The target is protein archease: MRGIVTVHYETFEHESDIGIRGFGQTIEEAFENAAIALYSVMVNVGSIAPRDARTFSVTAPDRELLFVEWLNALLSLSDIEHMVFARFEVIISGMSLTGRAWGEHLDHLRHQPRVEIKAATYHMLSVKKEHDLFVAQCVVDV

The starting binder is: MSYREDLIVTVTFDDEEEARREREEREFRLARFFLTQAVARGLTPEEAIELAYRRFGPRFRPRVEVRRR

Predicted structure:
Amino acid sequence: MRGIVTVHYETFEHESDIGIRGFGQTIEEAFENAAIALYSVMVNVGSIAPRDARTFSVTAPDRELLFVEWLNALLSLSDIEHMVFARFEVIISGMSLTGRAWGEHLDHLRHQPRVEIKAATYHMLSVKKEHDLFVAQCVVDV
Amino acid sequence: MSYREDLIVTVTFDDEEEARREREEREFRLARFFLTQAVARGLTPEEAIELAYRRFGPRFRPRVEVRRR
Repeated sequence: MRGIVTVHYETFEHESDIGIRGFGQTIEEAFENAAIALYSVMVNVGSIAPRDARTFSVTAPDRELLFVEWLNALLSLSDIEHMVFARFEVIISGMSLTGRAWGEHLDHLRHQPRVEIKAATYHMLSVKKEHDLFVAQCVVDV
Repeated sequence: MSYREDLIVTVTFDDEEEARREREEREFRLARFFLTQAVARGLTPEEAIELAYRRFGPRFRPRVEVRRR
């Protein structure tokens, strides 16, 4: 979209937890942008260099649960690899998602950790196309 | 860490049959994914279990088996 600032993701407060939303022209883009929201809660996401890639796959019985599995897989990999991610690719085929994430080892000084997310949850979980825009959202436990 | 595609990781839990509530099922799915990924990326079963305990707490007793394809 030329000359128009578009919102790709956002966060919102929900009681003592945080909600995240990703927006996209495709469901894959909405999932990718929701992942940016996820890391923006935990660190200064703009400070992450997308140097090293990690690839993984998840499955789920529907798109909404697939979204939760996507986010929780990322959280798991961050813990296992001691990494944070800032660029994402999602490919969805049926009930399967192949994800790729680019990032680097967590640097406590440069990345400025804010809050740790324990898990993406089913609360306020929704993956919908509204008009011409996909919106993927859920509440994450902090 | 590089991913070992030649490993088959099987994760079971002693009390999984008793955990039928949706929240508990999600927690088992998360732990299963975590343990599988940790082993596939080079941790021993023992190391993976210890890391999972630190992340999820010692809520249940995972059994992790690894074999090559």

All structures and effects on binding described here are computed predictions, not measurements.

Computationally, the binder carrying p.Leu51Phe+p.Arg55Tyr binds very unfavorably compared with the starting design, which remains the incumbent, the best design so far. Both edits lie in the binder's second helix, where Leu51 rests against target Ile80, and Arg55 forms a salt bridge with target Asp79 and a hydrogen bond to the backbone of target Lys118. The candidate has no reliable pose. Losing the charge pair is a plausible cause, although the bulkier phenylalanine may contribute.

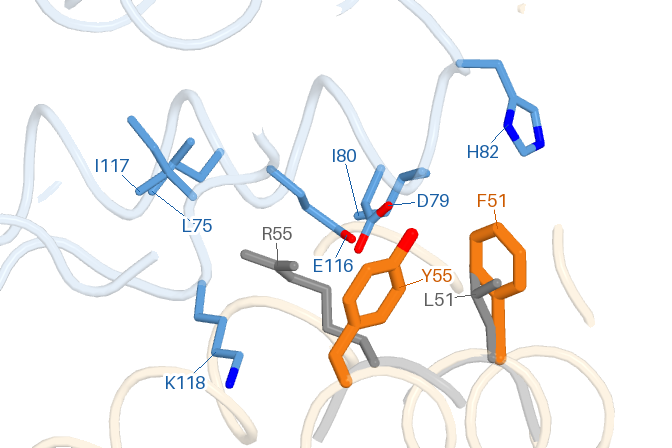
The p.Leu51Phe+p.Arg55Tyr candidate is laid onto the incumbent's pose near target Asp79, Ile80 and Lys118, with old side chains gray, new ones orange and target residues blue. These views use one predicted model apiece and draw its polar contacts as dashes; the discussion ignores those that don't recur across predictions.

The complex formed by the target and the binder bearing p.Leu30Ser is predicted to be much tighter than with the incumbent. In the binder's first helix, Leu30 lies against target Asn72, whereas serine only grazes Asn72 and Ser76. Binder Arg26 gains contact with target Val68, while binder Leu51 and Arg55 lose their packing against target Ile80 and Asp79. The smaller side chain may let the helix settle better. The edit is carried forward.

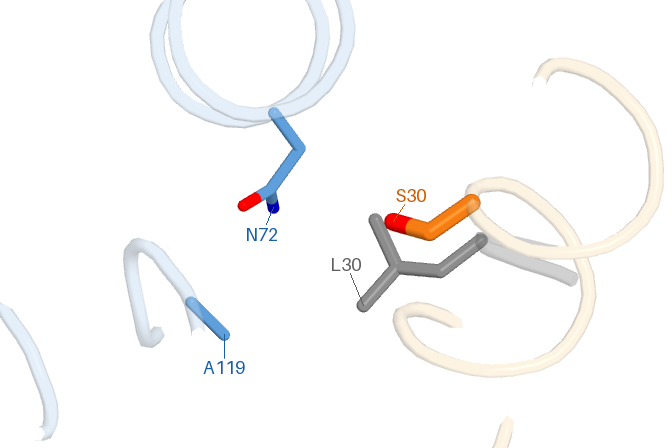
The p.Leu30Ser edit is shown beside target Asn72 and Ala119.

Against the target, the p.Ser30Ala+p.Phe33Leu candidate is expected to perform far worse than the incumbent. Binder Phe33, in the first helix, covers a largely nonpolar patch formed by target Phe56, Val58, Ala73 and Ser76. Leucine may fill it less well, but alanine also removes a hydroxyl, and no dependable pose emerges to help separate the effects.

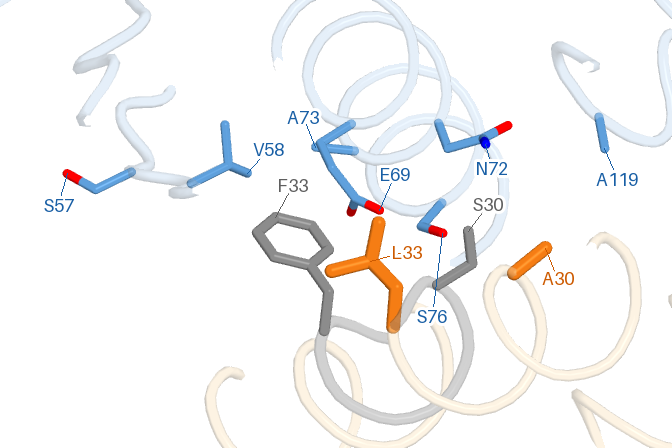
The p.Ser30Ala+p.Phe33Leu edits appear with target Val58, Asn72, Ala73 and Ser76.

Under p.Arg29Thr+p.Phe34Ser, predicted binding to the target is much worse. Arg29, in the binder's first helix, forms a salt bridge with target Glu69 and a hydrogen bond with target Tyr122; threonine merely touches Glu69. Binder Phe34 spans target Ser76, Asp79 and Ile80, a surface that serine scarcely reaches. Either loss could outweigh the new contacts from binder Ser30 to target Asn72 and binder Leu51 to target Asp79.

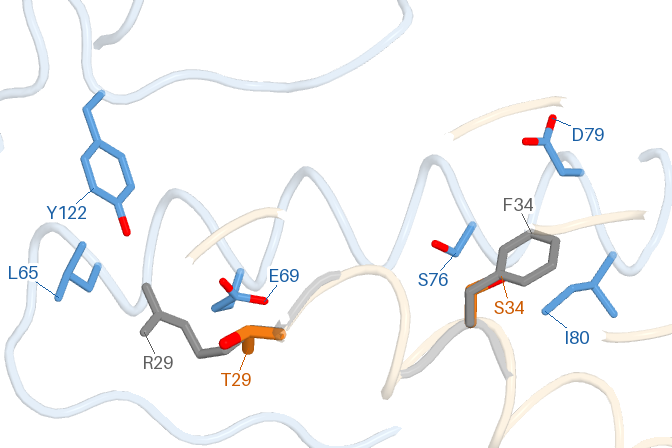
The p.Arg29Thr+p.Phe34Ser edits appear with target Glu69, Ser76, Asp79, Ile80 and Tyr122.

Modeling suggests that, upon p.Arg29Glu, the binder loses much of its affinity for the target. The edit replaces the positive partner of target Glu69 with another carboxylate, and the binder can no longer be placed with confidence. An attraction has probably become a repulsion.

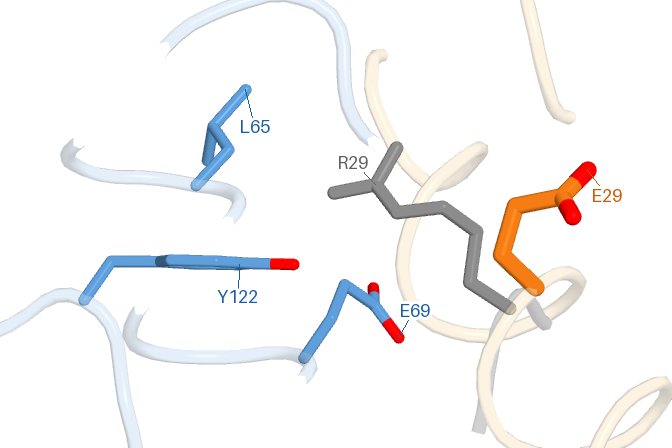
The p.Arg29Glu edit is shown with target Leu65, Glu69 and Tyr122.

The model estimates that p.Arg23Glu boosts binding. Arg23, in the binder's first helix, has no lasting target contact, but glutamate lies against target Tyr122 and hydrogen-bonds to its backbone. Binder Glu22 now touches the same tyrosine. Unlike arginine, glutamate can accept a hydrogen bond from a backbone NH, which may explain the gain. This candidate becomes the incumbent.

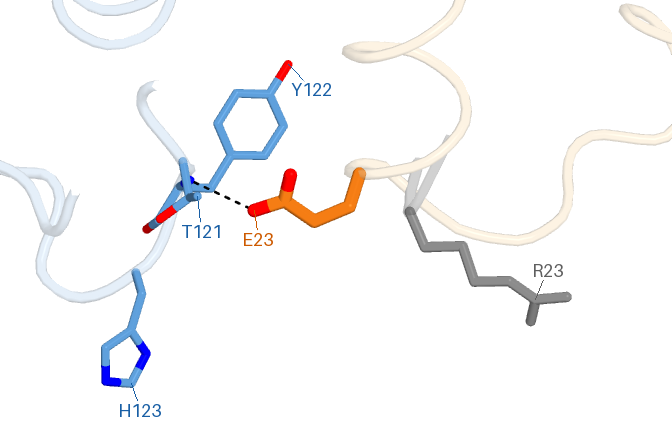
The p.Arg23Glu edit is shown with target Thr121, Tyr122 and His123.

Computationally, the binder carrying p.Pro58Arg binds comparably to the incumbent. Neither proline nor arginine makes a persistent target contact from this binder loop, which fits the neutral result. The incumbent stands.

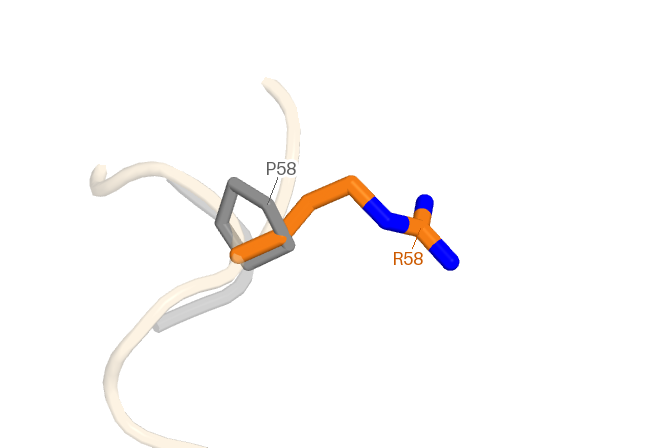
The p.Pro58Arg edit is shown with no target residue near enough to draw.

The complex formed by the target and the binder bearing p.Glu23Arg+p.Arg41Leu is predicted to be much looser than with the incumbent. Binder residues 22 and 23 both lose contact with target Tyr122. Farther along the first helix, binder Arg41 pairs with target Glu81, touches target Leu77 and hydrogen-bonds to the backbone of target Thr55, despite the like charge of target Arg54 nearby. Leucine only rests against Glu81. Polar bonds vanish at two sites, so neither edit can take the blame alone.

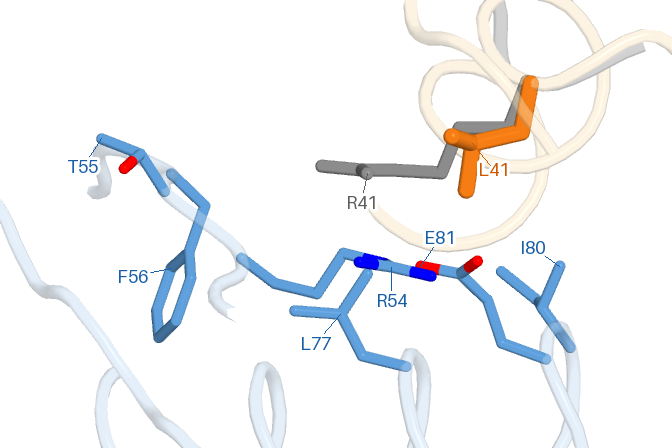
The p.Arg41Leu edit is shown with target Arg54, Thr55, Leu77 and Glu81.

Against the target, the p.Phe33Trp+p.Phe34Arg candidate is expected to perform far worse than the incumbent. It has no trustworthy pose, so any explanation is tentative. Tryptophan may be too large for the patch around target Ala73, and arginine, although it might pair with target Asp79, removes a nonpolar ring from target Ile80.

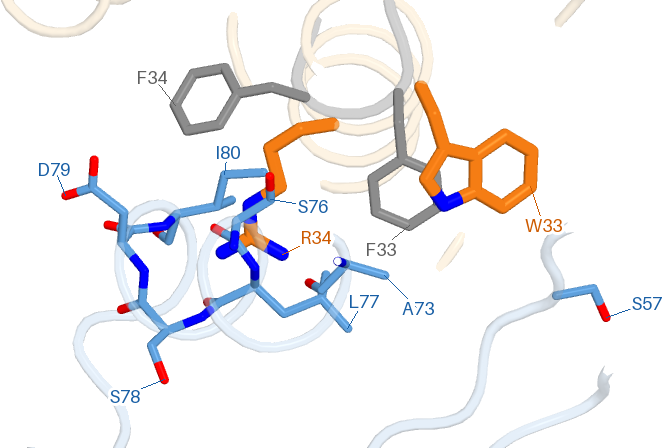
The p.Phe33Trp+p.Phe34Arg candidate is laid onto the incumbent's pose near target Ala73, Ser76, Asp79 and Ile80.

Under p.Glu22Tyr+p.Arg41Asn, modeled binding to the target is much worse. The binder's placement becomes uncertain. Asparagine is neutral and probably too short to link target Thr55 and Glu81 as binder Arg41 does, though a bulky ring replacing binder Glu22 beside target Tyr122 may also matter.

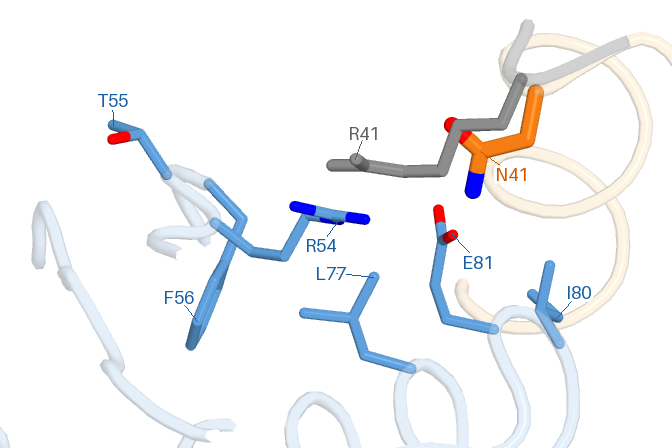
The p.Arg41Asn edit is shown with target Arg54, Thr55, Leu77 and Glu81.

Modeling suggests that, upon p.Glu22Arg+p.Phe34Leu, the binder loses a great deal of affinity. It adopts a different pose, in which binder residue 22 leaves target Tyr122. Binder Leu34 touches only target Ile80, where phenylalanine also covers Ser76 and Asp79. This candidate alone cannot show which loss matters more.

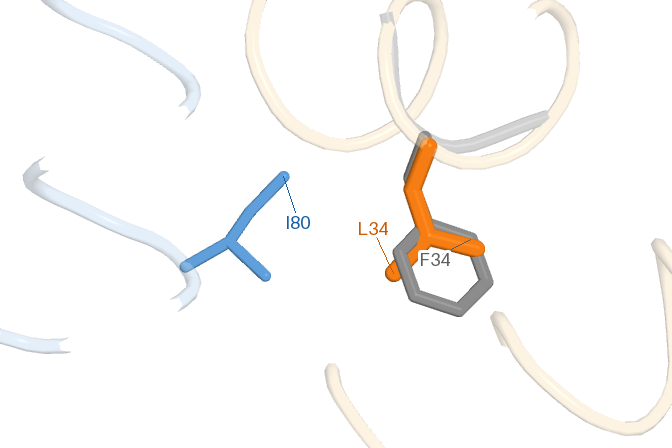
The p.Phe34Leu edit is shown at target Ile80, with the incumbent laid onto the new pose.

The model estimates that p.Phe34Leu alone greatly diminishes binding. Again the pose changes, and leucine keeps only the contact with target Ile80. This edit is therefore sufficient for a large predicted loss, suggesting that the site needs the broad, flat face of a ring as well as nonpolar character.

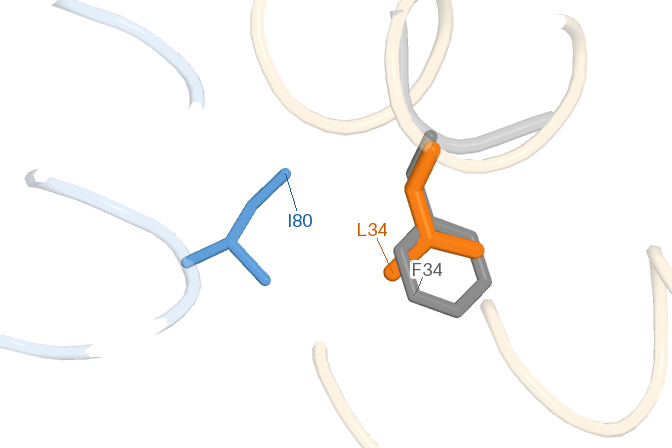
The lone p.Phe34Leu edit appears beside target Ile80, with the incumbent laid onto the new pose.

Computationally, the binder carrying p.Tyr3Arg+p.Ser30Leu binds very unfavorably compared with the incumbent. Binder loop residue 3 has no stable target contact in either form. Leu30 again meets target Asn72, the second helix regains its packing against target Asp79 and Ile80, and binder Arg41 adds packing against target Glu81. However, binder Glu23 loses target Tyr122, and binder Arg26 loses target Val68. Bulk at position 30 may hold this stretch of helix away from the target, although the loop edit cannot be excluded.

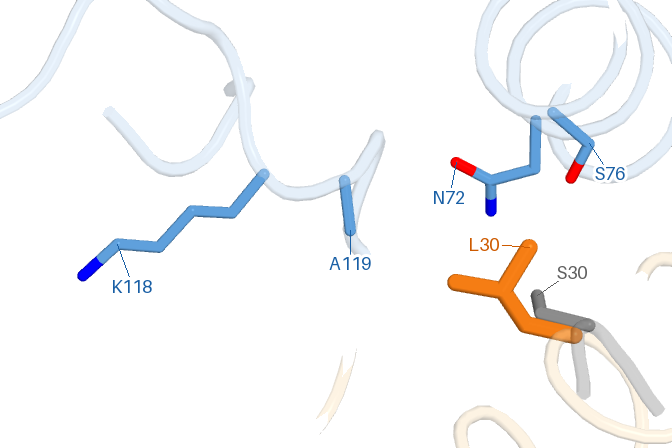
The p.Ser30Leu edit is shown with target Asn72, Ser76, Lys118 and Ala119.

The complex formed by the target and the binder bearing p.Gln37Asn is predicted to be much looser than with the incumbent. Gln37, in the binder's first helix, lies against target Leu77. Asparagine keeps the amide but is one methylene shorter, and the candidate finds no convincing pose. Reach may matter, though this contact hardly explains so large an effect.

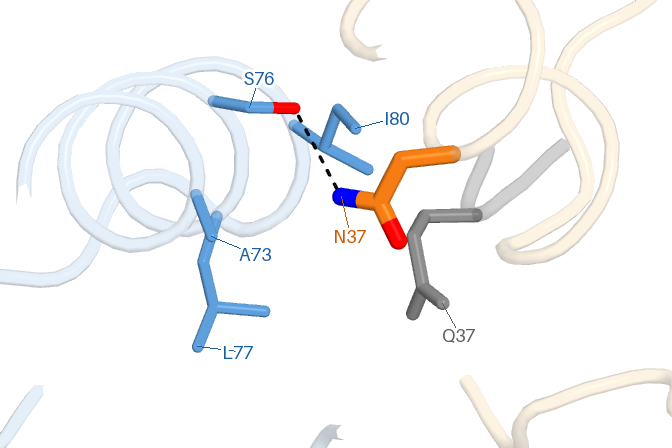
The p.Gln37Asn edit is shown with target Ala73, Ser76, Leu77 and Ile80.

Against the target, the p.Glu22Arg+p.Arg26Tyr candidate is expected to perform worse than the incumbent. Binder residue 22 still touches target Tyr122. In the first helix, binder Arg26 contacts target Val68 and hydrogen-bonds to the backbone of target Ala120; tyrosine instead lies against target Thr121 and Tyr122, with a backbone hydrogen bond to the latter. Binder Ser30 gains a hydrogen bond to target Asn72, but binder Glu23 loses Tyr122 and binder Arg29 loses its salt bridge. The new contacts apparently fail to repay those they displace.

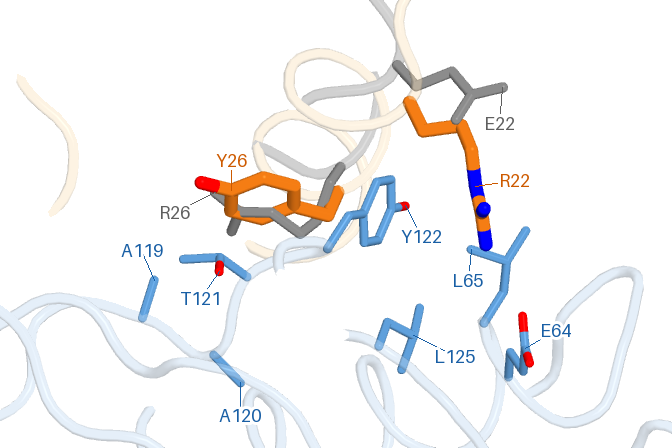
The p.Glu22Arg+p.Arg26Tyr edits appear with target Ala120, Thr121 and Tyr122.

Under p.Arg55Gln, computed binding to the target is much worse. In the incumbent, binder Arg55 touches target Leu75 while bonding to target Asp79 and the Lys118 backbone. Glutamine can donate hydrogen bonds but is shorter and uncharged, and no reliable pose results. This single edit suggests that arginine's charge, reach or both anchor the second helix.

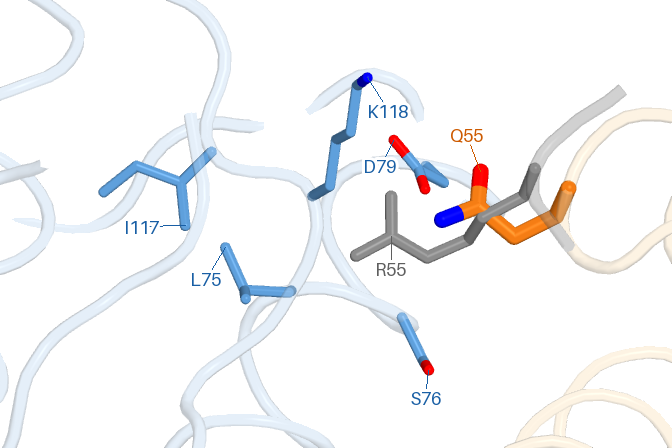
The p.Arg55Gln edit is shown with target Leu75, Asp79 and Lys118.

Modeling suggests that, upon p.Glu22Pro+p.Pro58Arg, the binder gains affinity for the target. Binder Pro22 touches target Tyr122, as glutamate does, and binder Arg58 still makes no lasting contact. Since p.Pro58Arg alone is neutral, the new proline is the likelier cause, alone or in combination. Its ring may suit the aromatic face of tyrosine, but the contacts do not settle this. Both edits are carried forward.

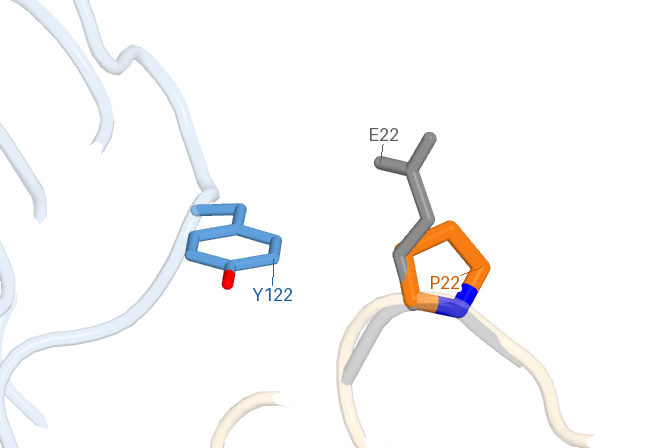
The p.Glu22Pro edit is shown beside target Tyr122.

The best design overall carries p.Glu22Pro+p.Arg23Glu+p.Leu30Ser+p.Pro58Arg and is predicted to bind far better than the starting binder. Its sequence is: MSYREDLIVTVTFDDEEEARRPEEEREFRSARFFLTQAVARGLTPEEAIELAYRRFGRRFRPRVEVRRR

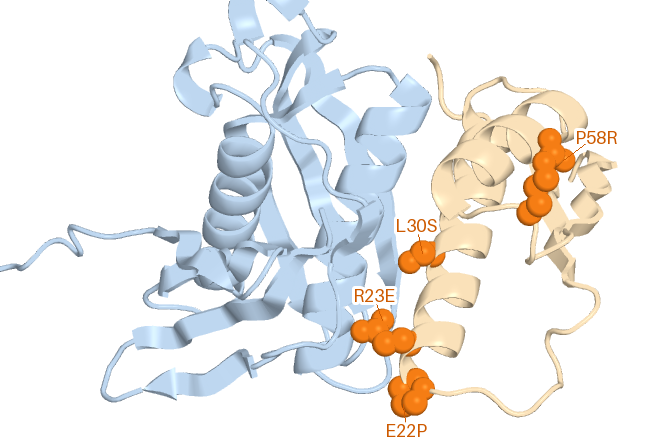
The final complex is shown with the target pale blue, the binder pale orange and the side chains that differ from the start as orange spheres.

For archease, the predictions favor a binder helix with an aromatic center. Binder Phe33 covers target Phe56, Val58 and Ala73, binder Phe34 covers target Ser76, Asp79 and Ile80, and binder Gln37 reaches target Leu77. Around this center, long, positive side chains are favored, with binder Arg29, Arg41 and Arg55 pairing with target Glu69, Glu81 and Asp79, respectively. A small serine suits binder position 30, while binder Pro22, Glu23 and Arg26 engage the target loop at Tyr122, the glutamate accepting a backbone hydrogen bond.

The clearest things to avoid in the binder are leucine at 30 or 34, a negative charge at 29, a shorter amide at 37 and loss of the arginine at 55. The predictions also favor keeping binder Arg26, Phe33 and Arg41, although that evidence comes only from paired edits.